# Substitutions in a minibinder directed at a bacterial DUF3127 protein

The binder covers a surface made largely of β-strands on its target, a bacterial DUF3127 domain-containing protein. This surface offers an exposed strand edge, an adjoining glycine-rich loop and a mixture of aromatic and charged side chains, with the target's C-terminus close by.

Target sequence: MSLEINGKVVEVMQPVSGNGRNGTWTKQEFVIETQGQYPKKVCFTSWGDRTDVVKNLSPGQDVTVSFDPESREYNGRWYTDLKAWKIEQGGGGRGPMDNPGAAAGEDLPSYELPSGGDAGTDDLPF

Starting binder, 63 residues: GGPPVTITVTITRHKNGEHTINIIVFIDEDKLPESEEEVDKIYVMIWLRTRELNRLAKEYAKQ

Co-folded model of the target and the binder:
């Protein structure tokens, strides 16, 4: 079961880059606003090749974001990062969550971030 | 020597009023501590500080 949120893009932040043990890394944050009676803003981080999708997002665009939360402790406080690994254009629907047949390998017309599904490496710049 | 981490924020104002913002992190790996726990703390600090710098650079560019 993946974590997904639907919303409209509010902001695309400037990319940040640097060096690391596994070469140059890039991160780029973006914010969406959920729909409904109580809209909420949700900030995600994308890394590496996934930033190529994020840089092309525009405010007002409808997206569905698949993400993994990860928290890290620093100086006695926990900080949570929402790491986006798939960003689909469009997405007011609930099809993948409400349709098990679609989840069984259904090919969606939006693009996927192929490197985003593999989170087993130690090459995180972070 | 200098510090193990340098964060450079460059804000360029163009004649048309637009701004270009670049945030670049340099890590001098020779100056990092050997402890993986201490290195992890440095990476978390970089994450938090670059997030704040991104916000401040955007506010500055609006002026």
């Amino acid at each position: 079961m993946s974590l997904e949120i639907n919303g409209k893009v509010v902001e695309v932040m400037q990319p940040v880059s640097g060096n690391g043990r596994n070469g140059t890394w890039t991160k780029q944050e973006f914010v969406i606003e959920t729909q409904g009676q109580y809209p909420k803003k949700v900030c995600f981080t994308s890394w590496g090749d996934r930033t190529d999708v994020v840089k092309n997002l525009s405010p007002g665009q409808d997206v569905t974001v698949s993400f993994d939360p990860e928290s890290r402790e620093y100086n006695g406080r926990w900080y949570t990062d929402l790491k986006a690994w798939k960003i689909e254009q469009g997405g007011g629907g609930r099809g993948p969550m409400d349709n098990p047949g679609a989840a069984a390998g259904e090919d969606l017309p939006s693009y996927e971030l192929p490197s985003g599904g593999d989170a087993g490496t130690d090459d995180l710049p972070f | 020597g200098g510090p193990p981490v340098t964060i450079t924020v460059t804000i360029t104002r163009h004649k048309n009023g637009e701004h270009t913002i670049n945030i670049i992190v340099f890590i001098d790996e020779d100056k990092l501590p050997e402890s993986e726990e201490e290195v992890d703390k440095i990476y978390v600090m970089i994450w938090l500080r670059t997030r704040e710098l991104n916000r401040l650079a955007k506010e500055y560019a609006k002026q």

All structures and effects described here are computational predictions for the interface, not measurements.

In the starting design, the binder's second strand pairs with the backbone of target Ser17 and Asn19, while its first helix lies across target Arg72, Tyr74 and Tyr79. Each trial alters the best binder so far, called the incumbent, and is judged against it.

## Lys41 to Ile and Tyr43 to Leu

With Lys41 to Ile and Tyr43 to Leu, the modelled complex appears less stable than that of the starting design. Originally, these helix residues rest on the target, Lys41 against Tyr74 and Tyr43 against Pro125 and Phe126. The variant has no reliable placement, so losing the aromatic ring is only one possible cause.

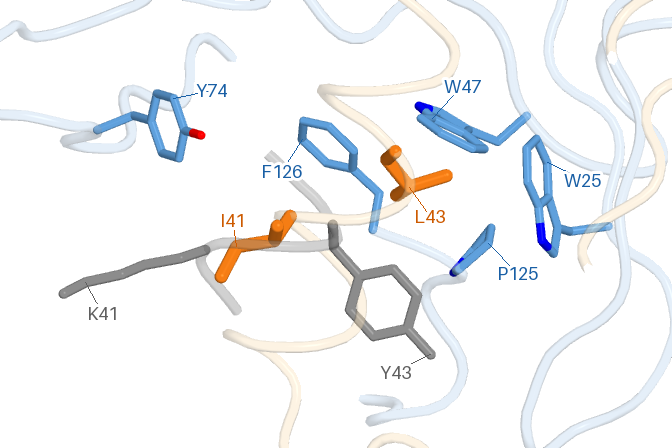
Lys41 to Ile and Tyr43 to Leu are overlaid on the earlier pose, with old side chains gray, new ones orange, and target Trp25, Trp47, Tyr74, Pro125 and Phe126 blue. In every panel, a dashed line is a polar contact in that particular model; some don't hold up in repeat predictions, and the text doesn't count them.

## Ile23 to Val and Val25 to Arg

Introduced into the incumbent, Ile23 to Val and Val25 to Arg produce a predicted loss in binding. Both original residues pair with the target's strand edge, and their side chains meet target Val16 and Trp25, respectively. No dependable structure emerges, but a long, charged arginine may suit this pairing less well than a β-branched valine.

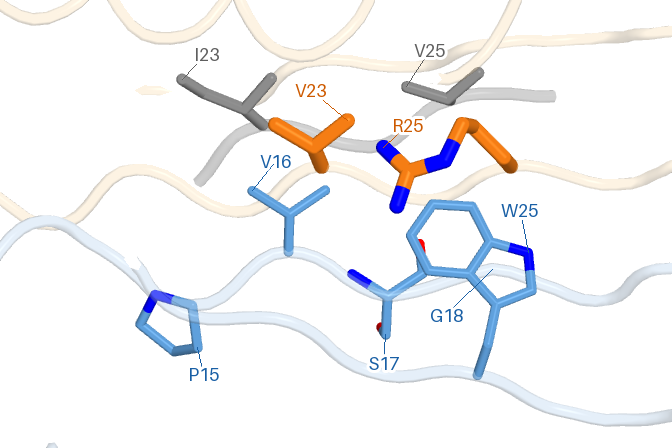
Ile23 to Val and Val25 to Arg are shown beside target Val16, Ser17 and Trp25.

## Val25 to Tyr and Trp47 to Asn

In models of the complex, the variant with Val25 to Tyr and Trp47 to Asn binds less favorably than the incumbent. Binder Trp47 extends from the helix over target Tyr79, Thr80, Asp81 and Phe126, an area that asparagine could hardly cover. Tyrosine might also crowd target Trp25, although the new geometry is uncertain.

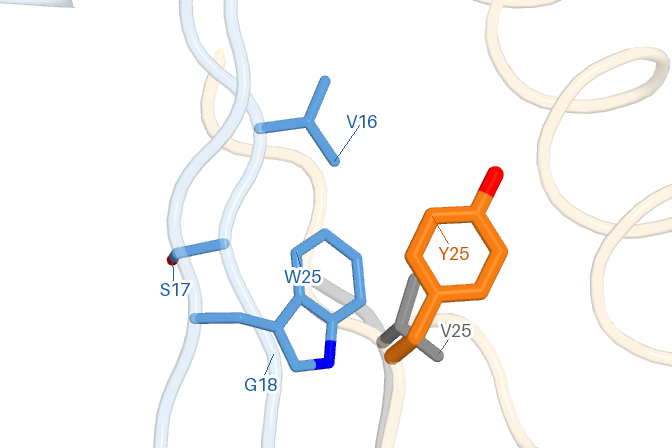
Val25 to Tyr is shown with target Val16, Ser17, Gly18 and Trp25.

## Glu29 to Trp and Val44 to Asp

Together, Glu29 to Trp and Val44 to Asp are a predicted setback for binding. Binder Glu29, in a loop, hydrogen-bonds to the backbone of target Arg21, and binder Val44 lies against target Arg72 and Tyr74. The variant cannot be placed with confidence; losing the hydrogen bond or partly burying an aspartate could each be costly.

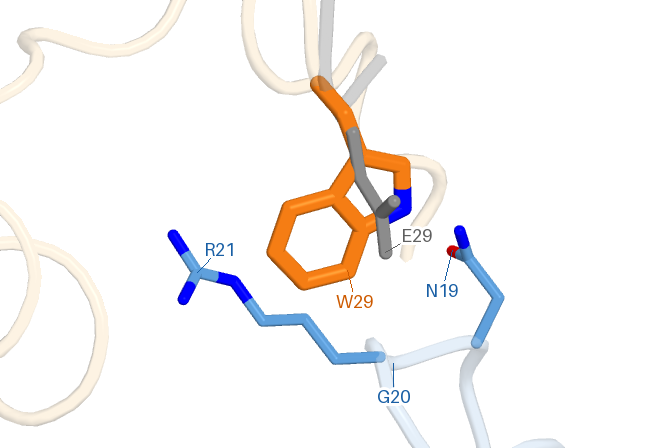
Glu29 to Trp is overlaid on the earlier pose near target Asn19, Gly20 and Arg21.

## Phe26 to Tyr and Tyr43 to Phe

Carrying Phe26 to Tyr and Tyr43 to Phe, the binder is expected to attach less firmly. One hydroxyl is added to a strand residue that grazes target Asn19, and another is removed from the ring beside target Pro125 and Phe126. These contacts do not explain the loss, and the variant's own are unresolved.

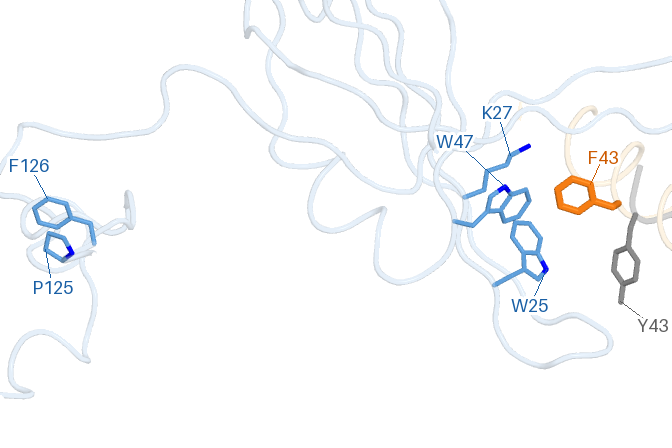
Tyr43 to Phe is shown among target Trp25, Lys27, Trp47, Pro125 and Phe126.

## Leu48 to Val

With Leu48 to Val, the modelled complex appears about as stable as the incumbent's. Leucine reaches from the helix to target Tyr74 and Tyr79, whereas valine reaches only Tyr79. Binder Glu29 and Tyr43 also lose their respective contacts with target Arg21 and Pro125. A smaller hydrophobic group seems adequate, but the substitution is not retained.

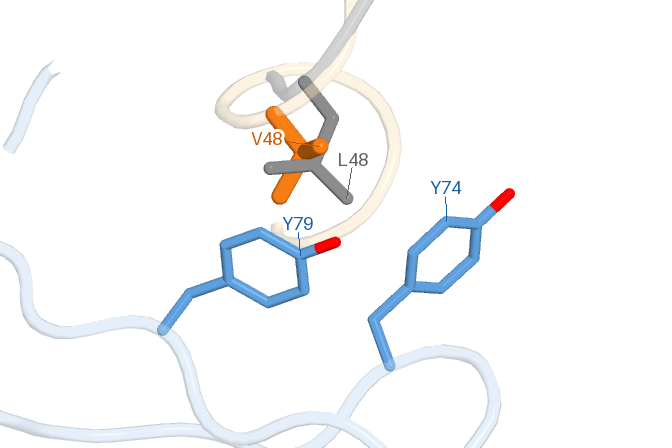
Leu48 to Val is shown with target Tyr74 and Tyr79.

## Ile23 to Trp and Lys41 to Tyr

Introducing Ile23 to Trp and Lys41 to Tyr produces a computed loss in binding. Rings replace the side chains that meet target Val16 and Tyr74, respectively. Tryptophan may be too bulky beside the paired strands, but no trustworthy pose is available to check this.

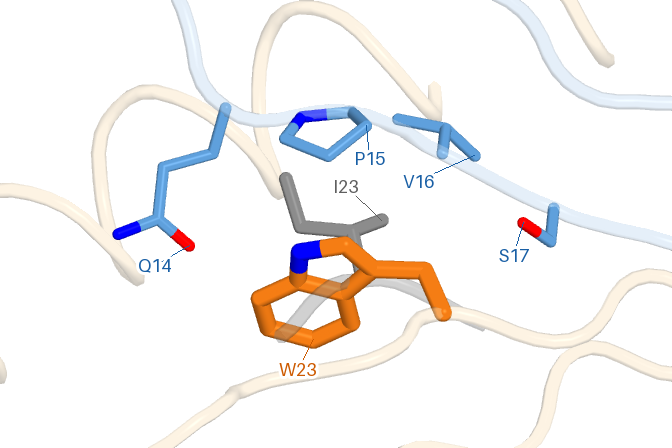
Ile23 to Trp is shown along target Gln14, Pro15, Val16 and Ser17.

## Ile21 to Ser

As modelled, the Ile21 to Ser variant binds about as favorably as the incumbent. Isoleucine, on the second strand, leans on target Gln14, which serine only brushes, and binder Tyr43 loses contact with target Pro125. This packing appears to matter little. The starting design remains the incumbent.

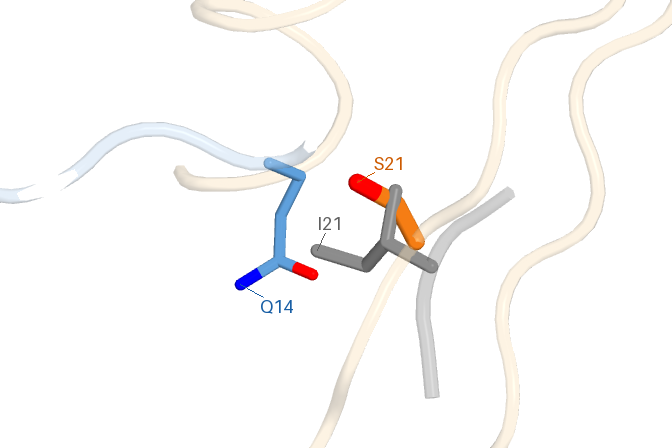
Ile21 to Ser is shown beside target Gln14.

## Leu48 to Gly

In this binder, Leu48 to Gly is a predicted setback for binding. Glycine leaves no side chain to meet target Tyr74 and Tyr79, and the complex has no well-defined arrangement. Since valine is tolerated, the position probably needs some hydrophobic bulk, although glycine may also loosen the helix.

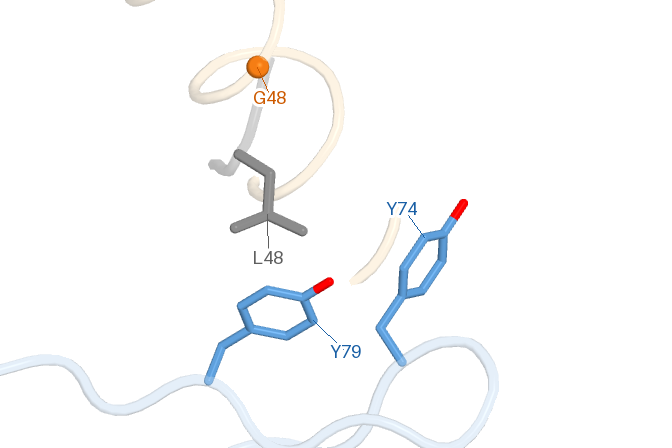
Leu48 to Gly is overlaid on the earlier pose with target Tyr74 and Tyr79.

## Leu32 to Trp

Carrying Leu32 to Trp, the binder is expected to attach more firmly. The loop leucine has no consistent partner, whereas tryptophan lies against target Gly20, Arg21 and Phe126. Its broad, flat ring plausibly suits the exposed backbone at a glycine and the aliphatic stem of an arginine.

Binder Val39, Asp40 and Tyr43 gain packing against target Phe126, Arg72 and Trp47, respectively, while binder Glu29 loses its bond to target Arg21 and binder Tyr43 leaves target Pro125. This variant becomes the incumbent.

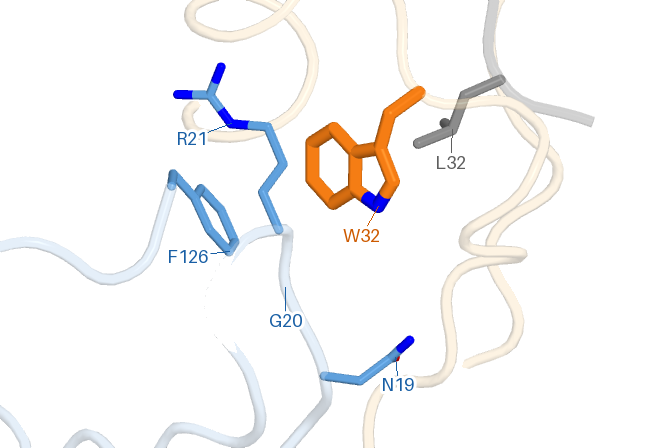
Leu32 to Trp is shown with target Asn19, Gly20, Arg21 and Phe126.

## Ile24 to Ser and Thr50 to Leu

With Ile24 to Ser and Thr50 to Leu, the predicted complex appears far less stable than the incumbent's. Binder Thr50, on the helix, touches target Val16 and hydrogen-bonds to target Lys27, a bond that a leucine side chain cannot make. Binder Ile24 scarcely reaches target Ser17, but serine could weaken the binder's strand. Neither explanation is isolated, and the variant's placement is unreliable.

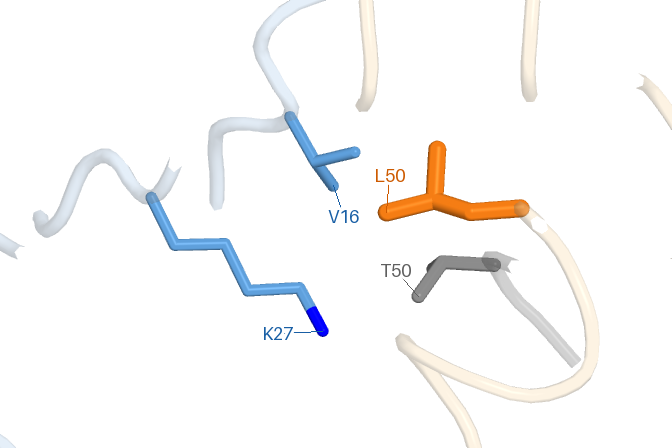
Thr50 to Leu is overlaid on the earlier pose beside target Val16 and Lys27.

## Ile46 to Ala

Introduced into the incumbent, Ile46 to Ala produces a large predicted loss in binding. The helix isoleucine sits against target Phe126, and with alanine no convincing pose is found. Because alanine generally favors helices, the likelier cause is lost hydrophobic packing, against the target or within the binder.

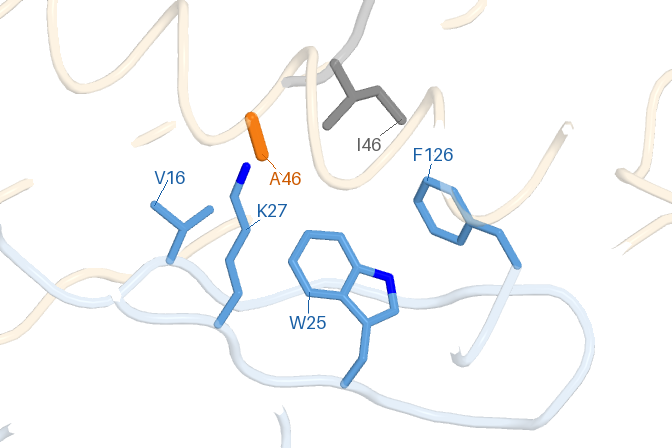
Ile46 to Ala is overlaid on the earlier pose among target Val16, Trp25, Lys27 and Phe126.

## Ile24 to Thr, Ile27 to Thr and Val44 to Phe

In models of the complex, the variant with Ile24 to Thr, Ile27 to Thr and Val44 to Phe binds more favorably than the incumbent. Binder Thr27 keeps the backbone bond to target Asn19 and adds hydrogen bonds to that residue's backbone and side chain. Threonine may suit this site because it supplies a hydroxyl while preserving β-branching. Binder Phe44 retains valine's contacts with target Arg72 and Tyr79 but not Tyr74, and binder position 24 still only skims target Ser17.

Binder Tyr43 gains packing against target Gly20 and a bond to the Arg21 backbone, and binder Ile46 reaches target Trp25. Target Gln14 loses binder Ile21, and target Phe126 loses binder Trp32 and Val39. All three substitutions are carried forward, with their separate contributions unknown.

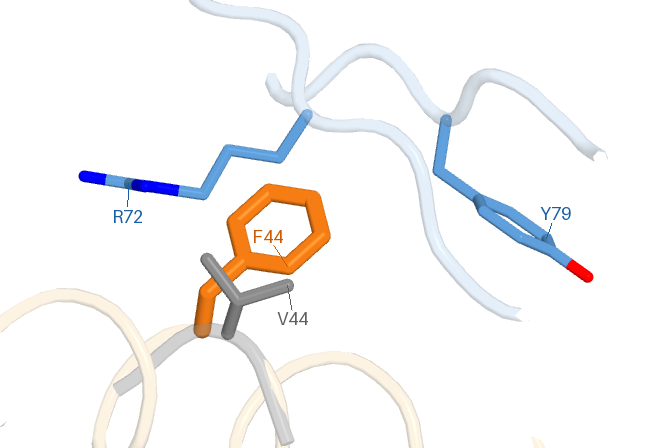
Val44 to Phe is shown with target Arg72 and Tyr79, the old binder laid onto the new pose.

## Phe26 to Trp and Lys41 to Glu

Together, Phe26 to Trp and Lys41 to Glu are a predicted improvement for binding. Before and after, these positions only graze target Asn19 and Arg72, respectively, so the contacts do not explain the gain. Glutamate might complement the arginine's charge from a distance. Both substitutions join the incumbent.

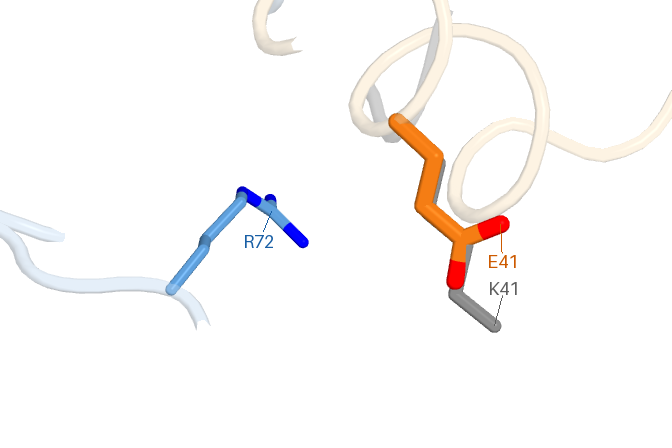
Lys41 to Glu is shown near target Arg72.

## Tyr43 to Asn, Leu48 to Glu and Arg49 to Met

Carrying Tyr43 to Asn, Leu48 to Glu and Arg49 to Met, the binder is expected to attach far less firmly. The helix loses a ring that meets target Gly20, Trp25, Pro125 and Phe126, and acquires a charge where leucine meets target Tyr74 and Tyr79. Either could matter more than replacing binder Arg49, which hardly reaches target Tyr74, but the variant's contacts cannot be established.

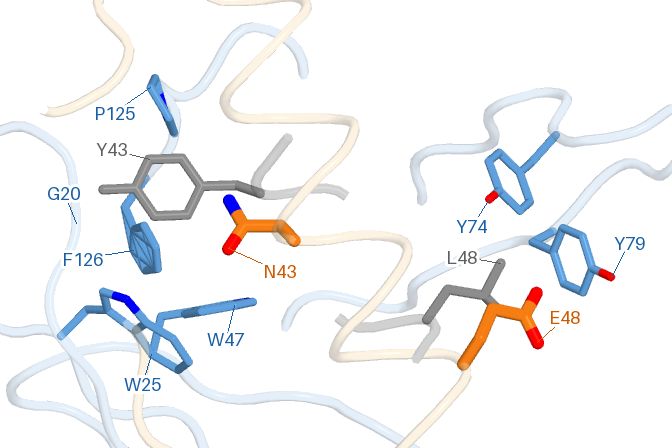
Tyr43 to Asn and Leu48 to Glu are overlaid on the earlier pose among target Gly20, Trp25, Tyr74, Tyr79 and Phe126.

## His14 to Lys and Asn54 to Gln

With His14 to Lys and Asn54 to Gln, the modelled complex appears more stable than the incumbent's. Binder Asn54 by now only brushes target Met13. Glutamine, perhaps through its longer reach, restores the starting design's hydrogen bond to the backbone of target Gln14. Binder position 14, on the first strand, has no lasting target contact in either form, and binder Arg51 loses packing against target Glu29. Both substitutions are kept, though neither is tested alone.

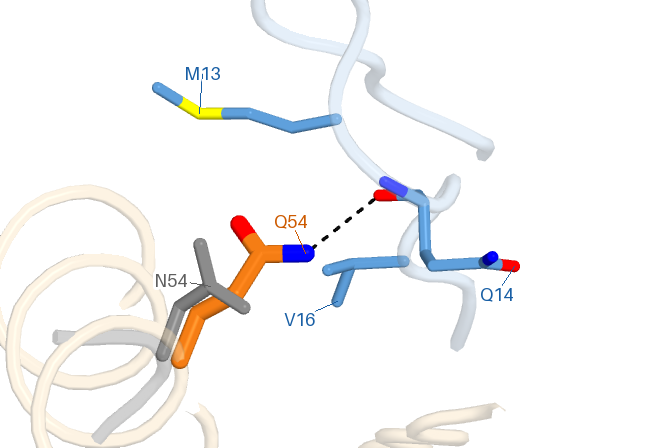
Asn54 to Gln is shown with target Met13, Gln14 and Val16.

## Trp32 to Leu and Glu41 to Lys

Introduced into the incumbent, the reversions Trp32 to Leu and Glu41 to Lys produce a large computed loss in binding. Leucine still meets target Arg21 but not Gly20, and lysine lacks even a glancing contact with target Arg72. Binder Thr27 and Glu29 lose hydrogen bonds to target Asn19, and binder Glu36 loses a salt bridge with target Arg21. Tryptophan may therefore help organize this region, consistent with its earlier effect alone, although the charge reversal may contribute.

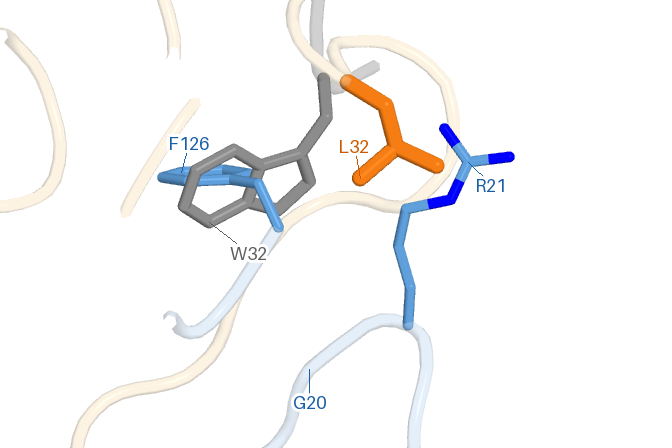
Trp32 to Leu is shown with target Gly20, Arg21 and Phe126.

## Glu34 to Ala and Leu48 to Phe

As modelled, the variant with Glu34 to Ala and Leu48 to Phe binds far less favorably than the incumbent. Binder Glu34, in a loop, bonds to target Arg21 through its backbone, which alanine could also do. Crowding of target Tyr74 and Tyr79 by phenylalanine is thus plausible, but remains conjecture without a reliable structure.

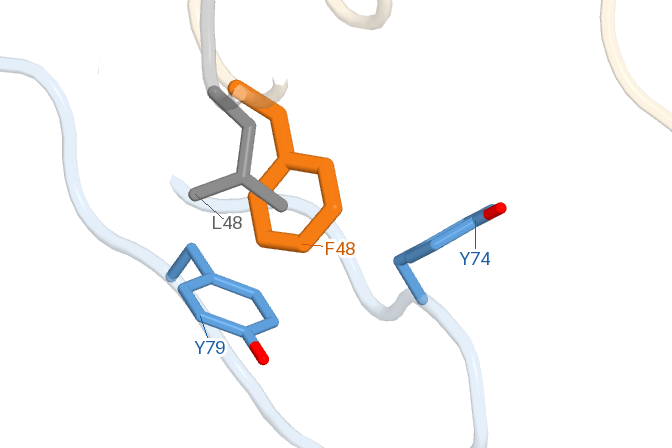
Leu48 to Phe is shown beside target Tyr74 and Tyr79.

## The resulting design and the target's preferences

The best design combines His14 to Lys, Ile24 to Thr, Phe26 to Trp, Ile27 to Thr, Leu32 to Trp, Lys41 to Glu, Val44 to Phe and Asn54 to Gln. It is predicted to bind far better than the starting design, through a confidently modelled interface.

Final sequence: GGPPVTITVTITRKKNGEHTINITVWTDEDKWPESEEEVDEIYFMIWLRTRELQRLAKEYAKQ

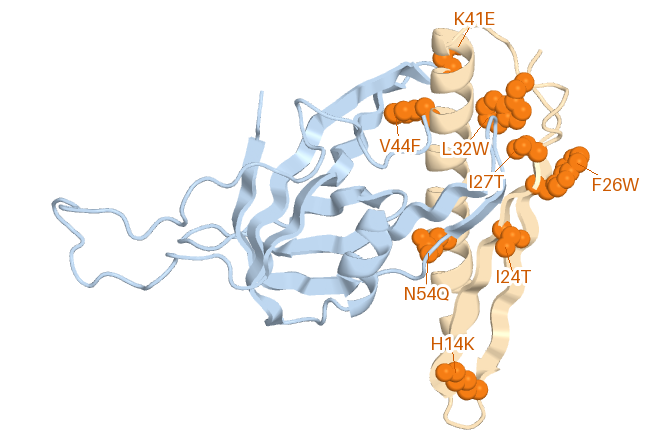
The whole final complex is shown with the target pale blue, the binder pale orange and side chains that differ from the start as orange spheres.

The predictions favor a binder that pairs with the target's strand edge and holds the adjoining loop. The β-branched binder residues Ile23, Val25 and Thr27 provide the pairing, with threonine adding polar bonds to target Asn19. A broad aromatic at binder position 32, against target Gly20 and Arg21, is the only gain traced to a single substitution.

On the binder's helix, the favored face combines aromatic Tyr43, Phe44 and Trp47 with hydrophobic Met45, Ile46 and leucine or valine at position 48. Around it, binder Asp40, Arg51 and Lys58 form salt bridges with target Arg72, Glu29 and Glu11, respectively, while binder Thr50 and Gln54 hydrogen-bond to target Lys27 and Gln14.

The clearest changes to avoid are those that strip most or all of the side chain from binder positions 46 and 48. With less certainty, because the substitutions come in combination, the predictions also disfavor bulky residues at 23 and 25, a charge at 44 or 48, a ring at 48, and replacement of binder Tyr43, Trp47 or Thr50.